# Exploring a nanobody interface with an archaeal SWIM-domain protein

The target is a SWIM-type domain-containing protein from a Thermoprotei archaeon, possibly one domain of a longer chain.

Target sequence: MSGEYLKILSKAERLIEEGRVVRISSLMFYVIGDHGKYFVYVEDRGVKCNCPGFRKRGFCSHAIAILLLILRKEYRDILEEGLRKRLQEQLNVIKQGIYPR

The binding site combines a largely hydrophobic helical surface with a neighboring strand and loops. The binder is a nanobody, with three binding loops called CDR1, CDR2 and CDR3.

Starting nanobody: QVQLQESGGGLVQAGGSLRLSCAASGRTDSILSMGWFRQAPGTEREFVAAIFVAVGTTYYADSVKGRFTISIDKAKNTVYLQMNSLKPEDTAVYYCAALVPNRGSLLPFYWGQGTQVTVSS

Predicted structure:
Amino acid sequence: MSGEYLKILSKAERLIEEGRVVRISSLMFYVIGDHGKYFVYVEDRGVKCNCPGFRKRGFCSHAIAILLLILRKEYRDILEEGLRKRLQEQLNVIKQGIYPR
Amino acid sequence: QVQLQESGGGLVQAGGSLRLSCAASGRTDSILSMGWFRQAPGTEREFVAAIFVAVGTTYYADSVKGRFTISIDKAKNTVYLQMNSLKPEDTAVYYCAALVPNRGSLLPFYWGQGTQVTVSS
Repeated sequence: MSGEYLKILSKAERLIEEGRVVRISSLMFYVIGDHGKYFVYVEDRGVKCNCPGFRKRGFCSHAIAILLLILRKEYRDILEEGLRKRLQEQLNVIKQGIYPR
Repeated sequence: QVQLQESGGGLVQAGGSLRLSCAASGRTDSILSMGWFRQAPGTEREFVAAIFVAVGTTYYADSVKGRFTISIDKAKNTVYLQMNSLKPEDTAVYYCAALVPNRGSLLPFYWGQGTQVTVSS
């Protein structure tokens, strides 16, 4: 039990630190996970994610990452850095001519 | 389902201390995190502090770091907020919150009814 929670919490912190969270709106976020890209929605009474882990257990590292991020005073700066990194990655793909499937 | 009951609010002089308590009942073995938010009149509810129950990791708003401490008594399913060096700006209704997975499409927050903290100059 606690080992699984620790892994999920640690992964959530890593997603934030690696700039993998992109804010789409005040209530909607895009997360670049290890195995896919997912959306996290903030609602009046909770949060949800469209990833398989969330459907299976009712929480996930992506949803926890959003909760942890919005608690920080510097979350706007962190989100802006993540956006810059994401845009730079897209530019690098275009310059290299690599077209992912 | 989880029910949350806050207590410990009141009137205190600036520089003083208060300790808030939040007792959880119901499906308490599935609580992922507990925490405190506050709301002053005419403002949005703001985060104060949280603790992840199983691992003990804590998070604080910058405005309360070094003055407030969140802790938990797992045996009583009760979270505490020790508030020291209180300022008039800390005046608000304080709400306990719990994050409880339920295998549905939503990871819900559960809220208490709030306890008033008033800090006078």

Residues are numbered sequentially along each chain, without an antibody numbering scheme. Every structure and outcome here is calculated, and none is measured. Each variant is built from the best design so far, called the parent, and compared with it.

## Ala54Lys and Thr57Val

What happens when CDR2 gains a lysine and loses a hydroxyl?

Prediction: The variant scores above the starting design and becomes the parent. Position 54 still rests against target Tyr5, and position 57 against target Leu9. Valine resembles threonine in shape but is nonpolar, which may suit a leucine neighbor, while lysine offers the tyrosine ring a longer hydrocarbon chain. Either could account for the gain.

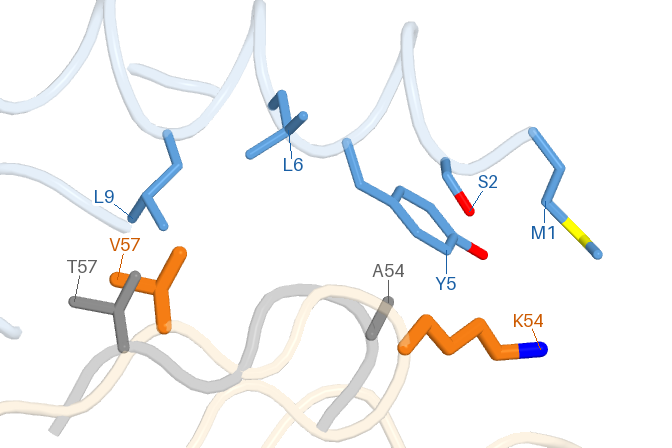
Ala54Lys and Thr57Val beside target Tyr5 and Leu9, with old side chains gray, new ones orange and target residues blue. The close-ups each come from a single predicted structure, whose polar contacts are dashed; a bond that most other predictions lack is treated as absent in the text.

## Phe52Met and Tyr59Phe

How does CDR2 respond to two conservative substitutions?

Prediction: It scores far below the parent, with no reliable binding arrangement. In the parent, Phe52 covers target Leu9 and Ile64, while Tyr59 hydrogen-bonds to target Glu13 and leans on Leu68. The variant gives up both a rigid ring and the bonding hydroxyl, and either loss might matter.

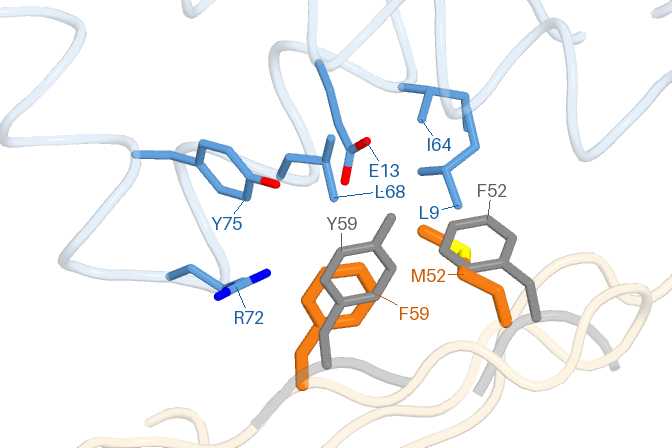
Phe52Met and Tyr59Phe with target Leu9, Glu13, Ile64 and Leu68.

## Tyr59Lys and Leu107Val

What about a positive charge in CDR2 and a shorter side chain in CDR3?

Prediction: This pair falls far below the parent, and the model cannot place it convincingly. Lysine could in principle pair with target Glu13, but lacks tyrosine's ring. The parent's Leu107 makes a backbone hydrogen bond to target Val47 and nestles among Val47, Phe54 and Phe59. Valine may be too short for that cluster.

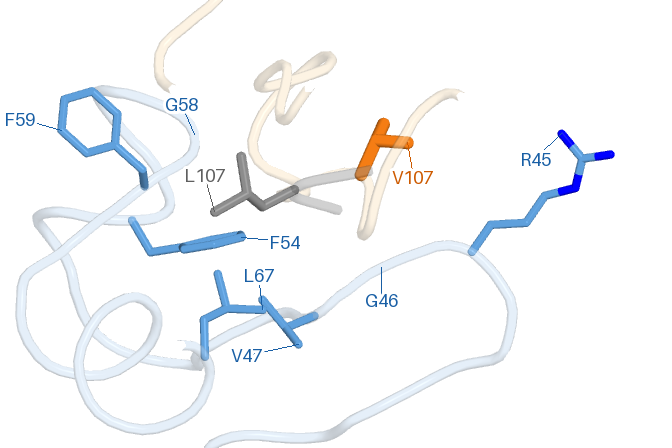
Leu107Val, overlaid on the parent's pose, near target Val47, Phe54 and Phe59.

## Lys54Phe and Tyr59Asp

How does CDR2 fare with a ring at 54 and an acid at 59?

Prediction: The score lands far below the parent's, and the binding position is uncertain. Aspartate would put negative charge near target Glu13, where tyrosine supplies a hydrogen bond, so repulsion is plausible. Whether phenylalanine suits target Tyr5 as well as lysine does remains unknown.

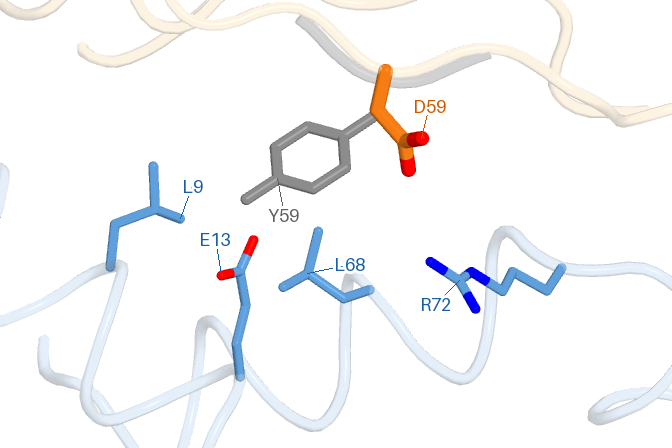
Tyr59Asp, superimposed on the parent's pose, near target Glu13 and Leu68.

## Tyr59Phe and Leu99Val

What follows from trimming one side chain each in CDR2 and CDR3?

Prediction: The variant scores far below the parent and has no dependable docking. Phenylalanine cannot hydrogen-bond to target Glu13, and valine may fall short of target Leu67, which Leu99 touches. Both Tyr59Phe variants so far fare poorly, casting suspicion on the missing hydroxyl without isolating it.

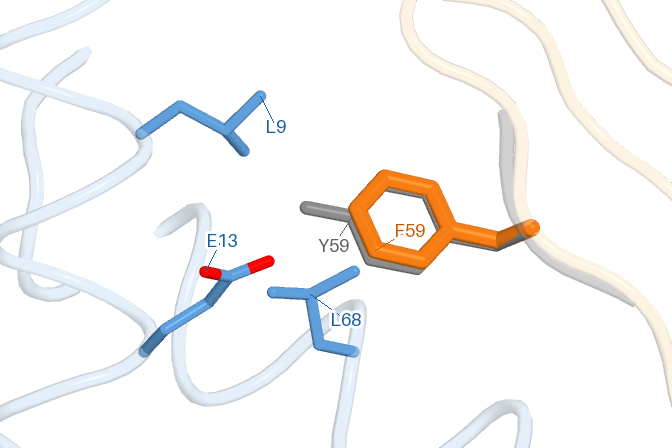
Tyr59Phe, placed on the parent's pose, with target Leu9, Glu13 and Leu68.

## Phe52Ile and Arg103His

What do isoleucine in CDR2 and histidine in CDR3 do together?

Prediction: They score far below the parent. Ile52 keeps target Leu9 but loses Ile64, suggesting it cannot span the patch as phenylalanine does. His103 only grazes target Arg55, where Arg103 has no consistent partner in this parent. The nanobody's Lys65 also comes near target Arg72, a potentially repulsive pairing.

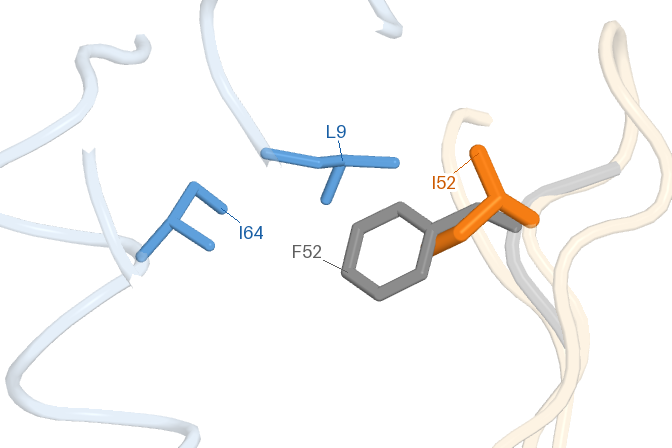
Phe52Ile with target Leu9 and Ile64.

## Tyr59Asn and Leu106Glu

What if polar residues enter both CDR2 and CDR3?

Prediction: The result is far below the parent, without a credible bound position. Asparagine can donate a hydrogen bond but probably lacks the reach to target Glu13. Leu106 lies across target Glu43, Gly46 and Val47, so glutamate would replace nonpolar packing with a charge beside another acid.

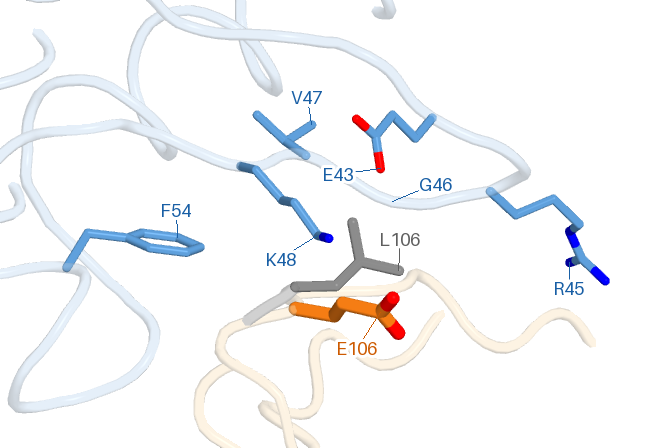
Leu106Glu near target Glu43, Gly46 and Val47.

## Val57Leu and Tyr59Arg

How do two longer side chains affect CDR2?

Prediction: The variant scores far below the parent. Arg59 forms a salt bridge with target Glu13, but tyrosine's contact with target Leu68 is gone. Leu57 merely brushes target Leu9, and the nanobody's Phe52 loses target Ile64. An attractive charge pair apparently cannot make up for this much lost packing.

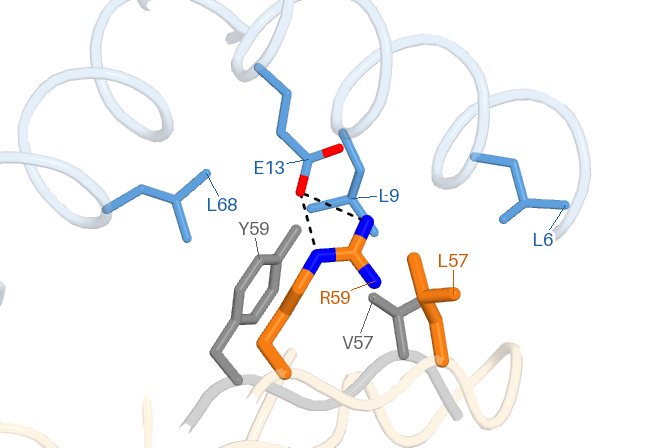
Val57Leu and Tyr59Arg with target Leu9, Glu13 and Leu68.

## Lys54Val and Ser105Gly

What comes of smaller residues at 54 in CDR2 and 105 in CDR3?

Prediction: Together they score below the parent. Val54 retains target Tyr5 and adds Ser2, while Gly105, like serine, only skims target Lys48 and Phe54. The contacts do not explain the drop.

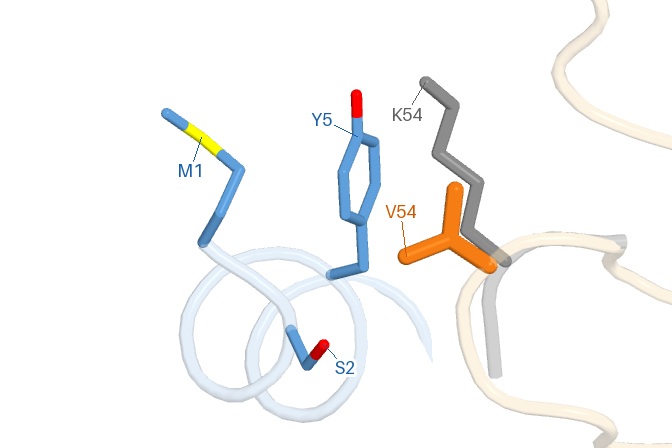
Lys54Val beside target Ser2 and Tyr5.

## Leu32Ala and Pro101Leu

What happens when CDR1 loses bulk and CDR3 gains it?

Prediction: The score falls far below the parent's, and no trustworthy complex emerges. The nanobody's Leu32 and Pro101 both meet target Phe59, with Pro101 also against target Gly58. Alanine may leave a gap, while leucine may crowd the site or release a loop shape that proline holds.

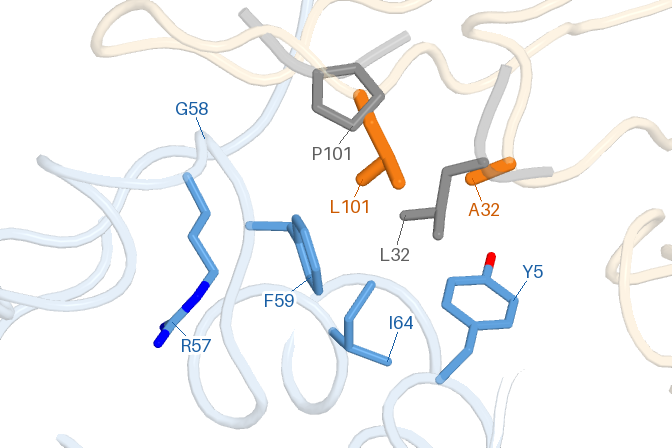
Leu32Ala and Pro101Leu near target Tyr5, Gly58 and Phe59.

## Pro108Tyr

How does CDR3 take an aromatic ring in place of a proline?

Prediction: This variant scores above the parent and replaces it. Pro108 hardly reaches target Arg45 and Gly46, whereas Tyr108 packs against Arg45. The neighboring nanobody residue Leu106 also trades target Val47 for Lys48. The gain belongs to this one substitution, and may reflect the added contact, a freer backbone, or both.

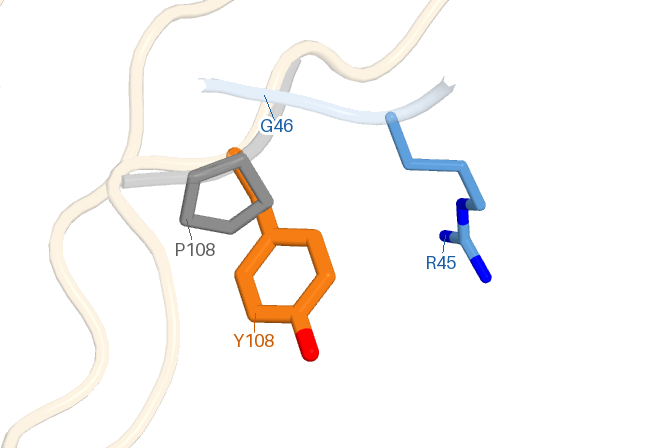
Pro108Tyr with target Arg45 and Gly46.

## Pro101Phe and Leu107Glu

What do a ring and an acid do elsewhere in CDR3?

Prediction: They put the variant far below the parent, with its placement unresolved. Glutamate would bring charge into Leu107's hydrophobic seat among target Val47, Phe54 and Phe59. Phenylalanine may also be too bulky where Pro101 fits against target Gly58 and Phe59.

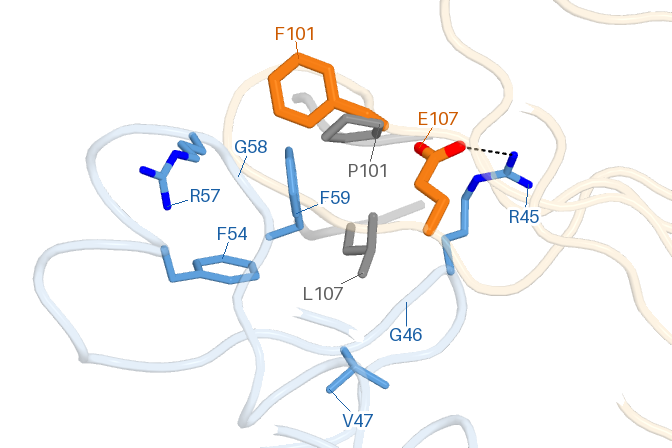
Pro101Phe and Leu107Glu near target Val47, Phe54, Gly58 and Phe59.

## Val57Phe and Arg103His

How does the design fare with a new ring in each of CDR2 and CDR3?

Prediction: It scores below the parent. Phe57 keeps valine's contact with target Leu9, and Leu106 regains target Val47. In this parent, Arg103 hydrogen-bonds to the backbone of target Lys56 and lies against Lys56 and Arg57, but His103 holds no consistent contact. That loss could contribute, as could the extra bulk at nanobody position 57.

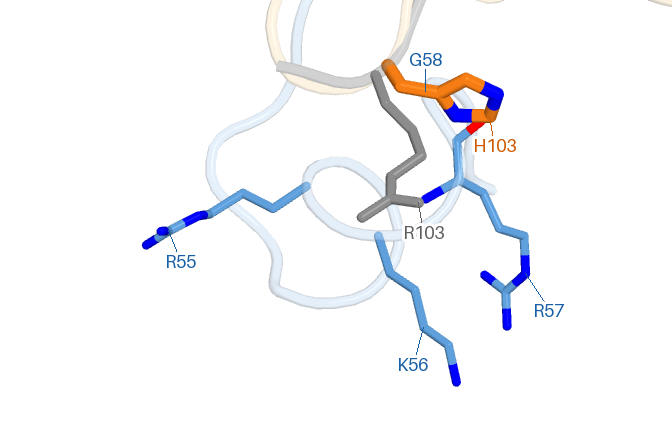
Arg103His near target Lys56 and Arg57.

## Phe52His

What happens when one CDR2 ring is exchanged for another?

Prediction: Histidine scores far below phenylalanine, leaving no reliable binding mode. Its smaller, polar ring is probably a poor match for target Leu9 and Ile64. With nothing else changed, this shows directly how sensitive the model is to position 52.

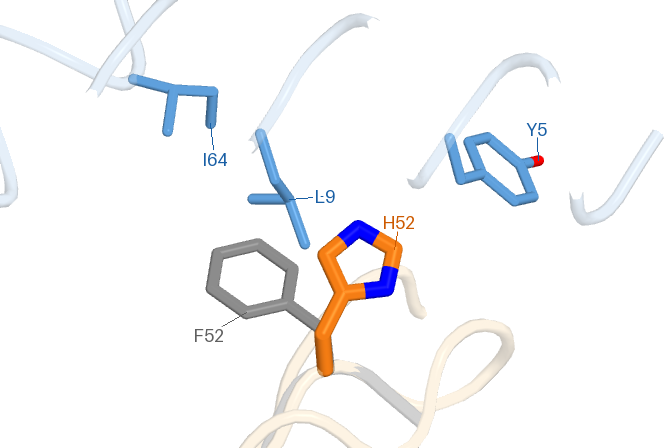
Phe52His, overlaid on the parent's pose, with target Tyr5, Leu9 and Ile64.

## Arg103Lys and Ser105Lys

What do two lysines bring to CDR3?

Prediction: The score is about level with the parent's, and the parent stays. Lys103 still lies against target Lys56 and Arg57 without arginine's hydrogen bond, suggesting that bond is dispensable. Lys105 remains at the fringe of target Lys48 and Phe54, and Leu106 picks up target Val47.

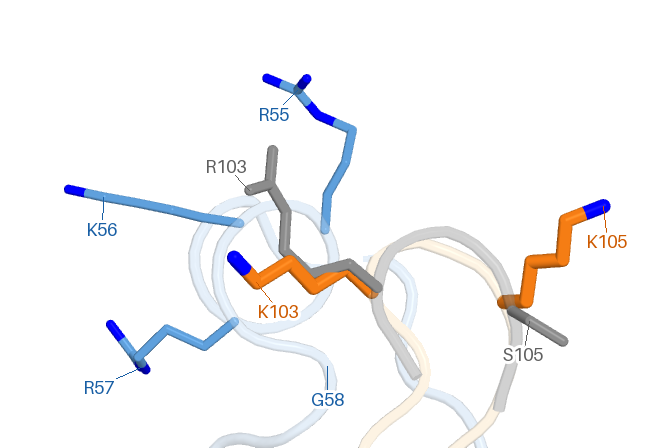
Arg103Lys and Ser105Lys, with target Lys56 and Arg57.

## Ser105Gly and Tyr108Glu

How does CDR3 respond to a glycine and a glutamate?

Prediction: The pair scores above the parent, and both substitutions carry forward. Glu108 packs against target Arg45 as tyrosine does. Its negative charge may complement the arginine, although no salt bridge is seen. Gly105 stays peripheral, Leu106 moves from target Lys48 back to Val47, and Arg103 loses its packing on target Lys56. Ser105Gly also appears in an earlier, lower-scoring variant, so its own contribution is unclear.

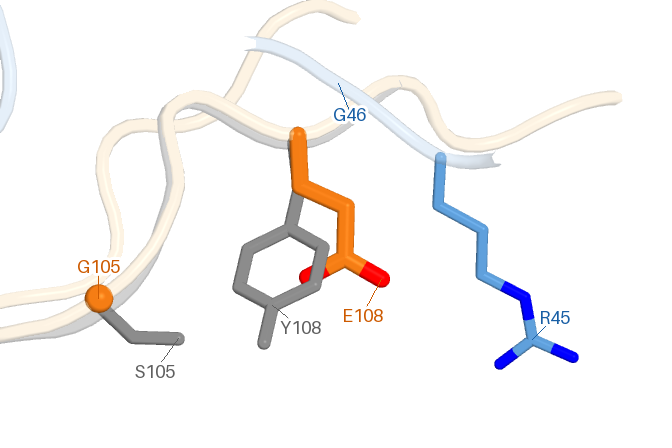
Ser105Gly and Tyr108Glu, with target Arg45 and Gly46.

## Arg103Val and Leu107Lys

What if CDR3's positive charge moves from 103 to 107?

Prediction: The variant scores far below the parent and cannot be docked with confidence. Arg103 has no stable partner in this parent, making Leu107Lys the likelier cause. It would put a charge among target Val47, Phe54 and Phe59.

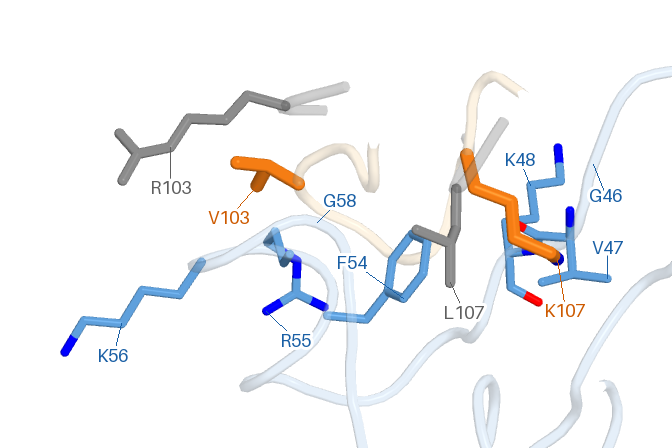
Arg103Val and Leu107Lys, laid onto the parent's pose, with target Val47, Phe54 and Lys56.

## Phe52Trp

How does a larger aromatic residue fare in CDR2?

Prediction: Tryptophan scores below phenylalanine, though the drop is milder than with histidine. It retains target Leu9 and Ile64, so the contacts alone do not explain the loss. Its double ring may fit less comfortably.

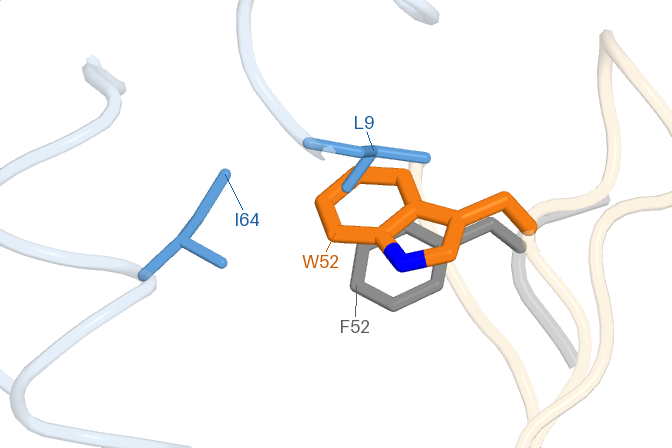
Phe52Trp against target Leu9 and Ile64.

## What this target wants from a binder

The best design is the Ser105Gly and Tyr108Glu variant. Relative to the start it carries Ala54Lys, Thr57Val, Ser105Gly and Pro108Glu, and it scores far above that design, with a confidently predicted interface.

Final nanobody: QVQLQESGGGLVQAGGSLRLSCAASGRTDSILSMGWFRQAPGTEREFVAAIFVKVGVTYYADSVKGRFTISIDKAKNTVYLQMNSLKPEDTAVYYCAALVPNRGGLLEFYWGQGTQVTVSS

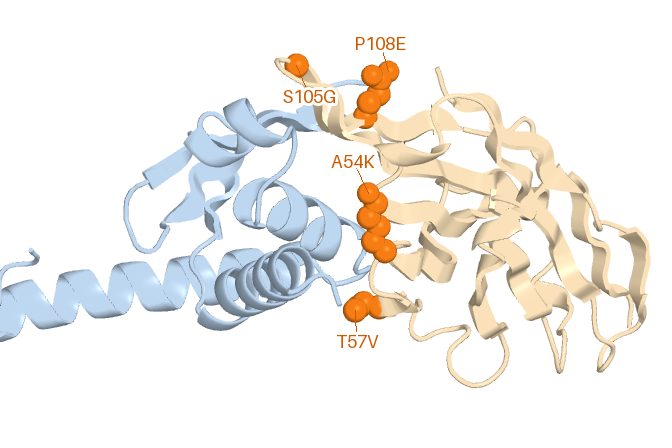
The whole final complex, with the target pale blue, the nanobody pale orange and side chains that differ from the start as orange spheres.

On the helical surface, the predictions favor phenylalanine at nanobody position 52, spanning target Leu9 and Ile64. They also favor tyrosine at 59, combining a hydrogen bond to target Glu13 with packing on Leu68. Every variant replacing this tyrosine scores far lower, though each carries a second substitution. Nearby, Lys54 and Val57 are the preferred pair against target Tyr5 and Leu9.

Along the strand, the modelled interface rests on backbone hydrogen bonds from nanobody Leu107 to target Val47 and from Phe109 to target Arg45. The predictions favor keeping nonpolar side chains in this region: Leu106 over the strand, Leu107 in its hydrophobic cluster, Leu32 and Pro101 against target Phe59, and Leu99 against target Leu67. The evidence for these comes from paired substitutions. Framework residues Phe37 and Phe47 add packing on target Leu71.

The predicted gains come around this core, including tyrosine or glutamate at 108 beside target Arg45, while 103 and 105 tolerate some variation. The predictions argue against charge at 107, an acid at 106, bulk at 101, resizing Phe52, and giving up Tyr59, even for a salt bridge.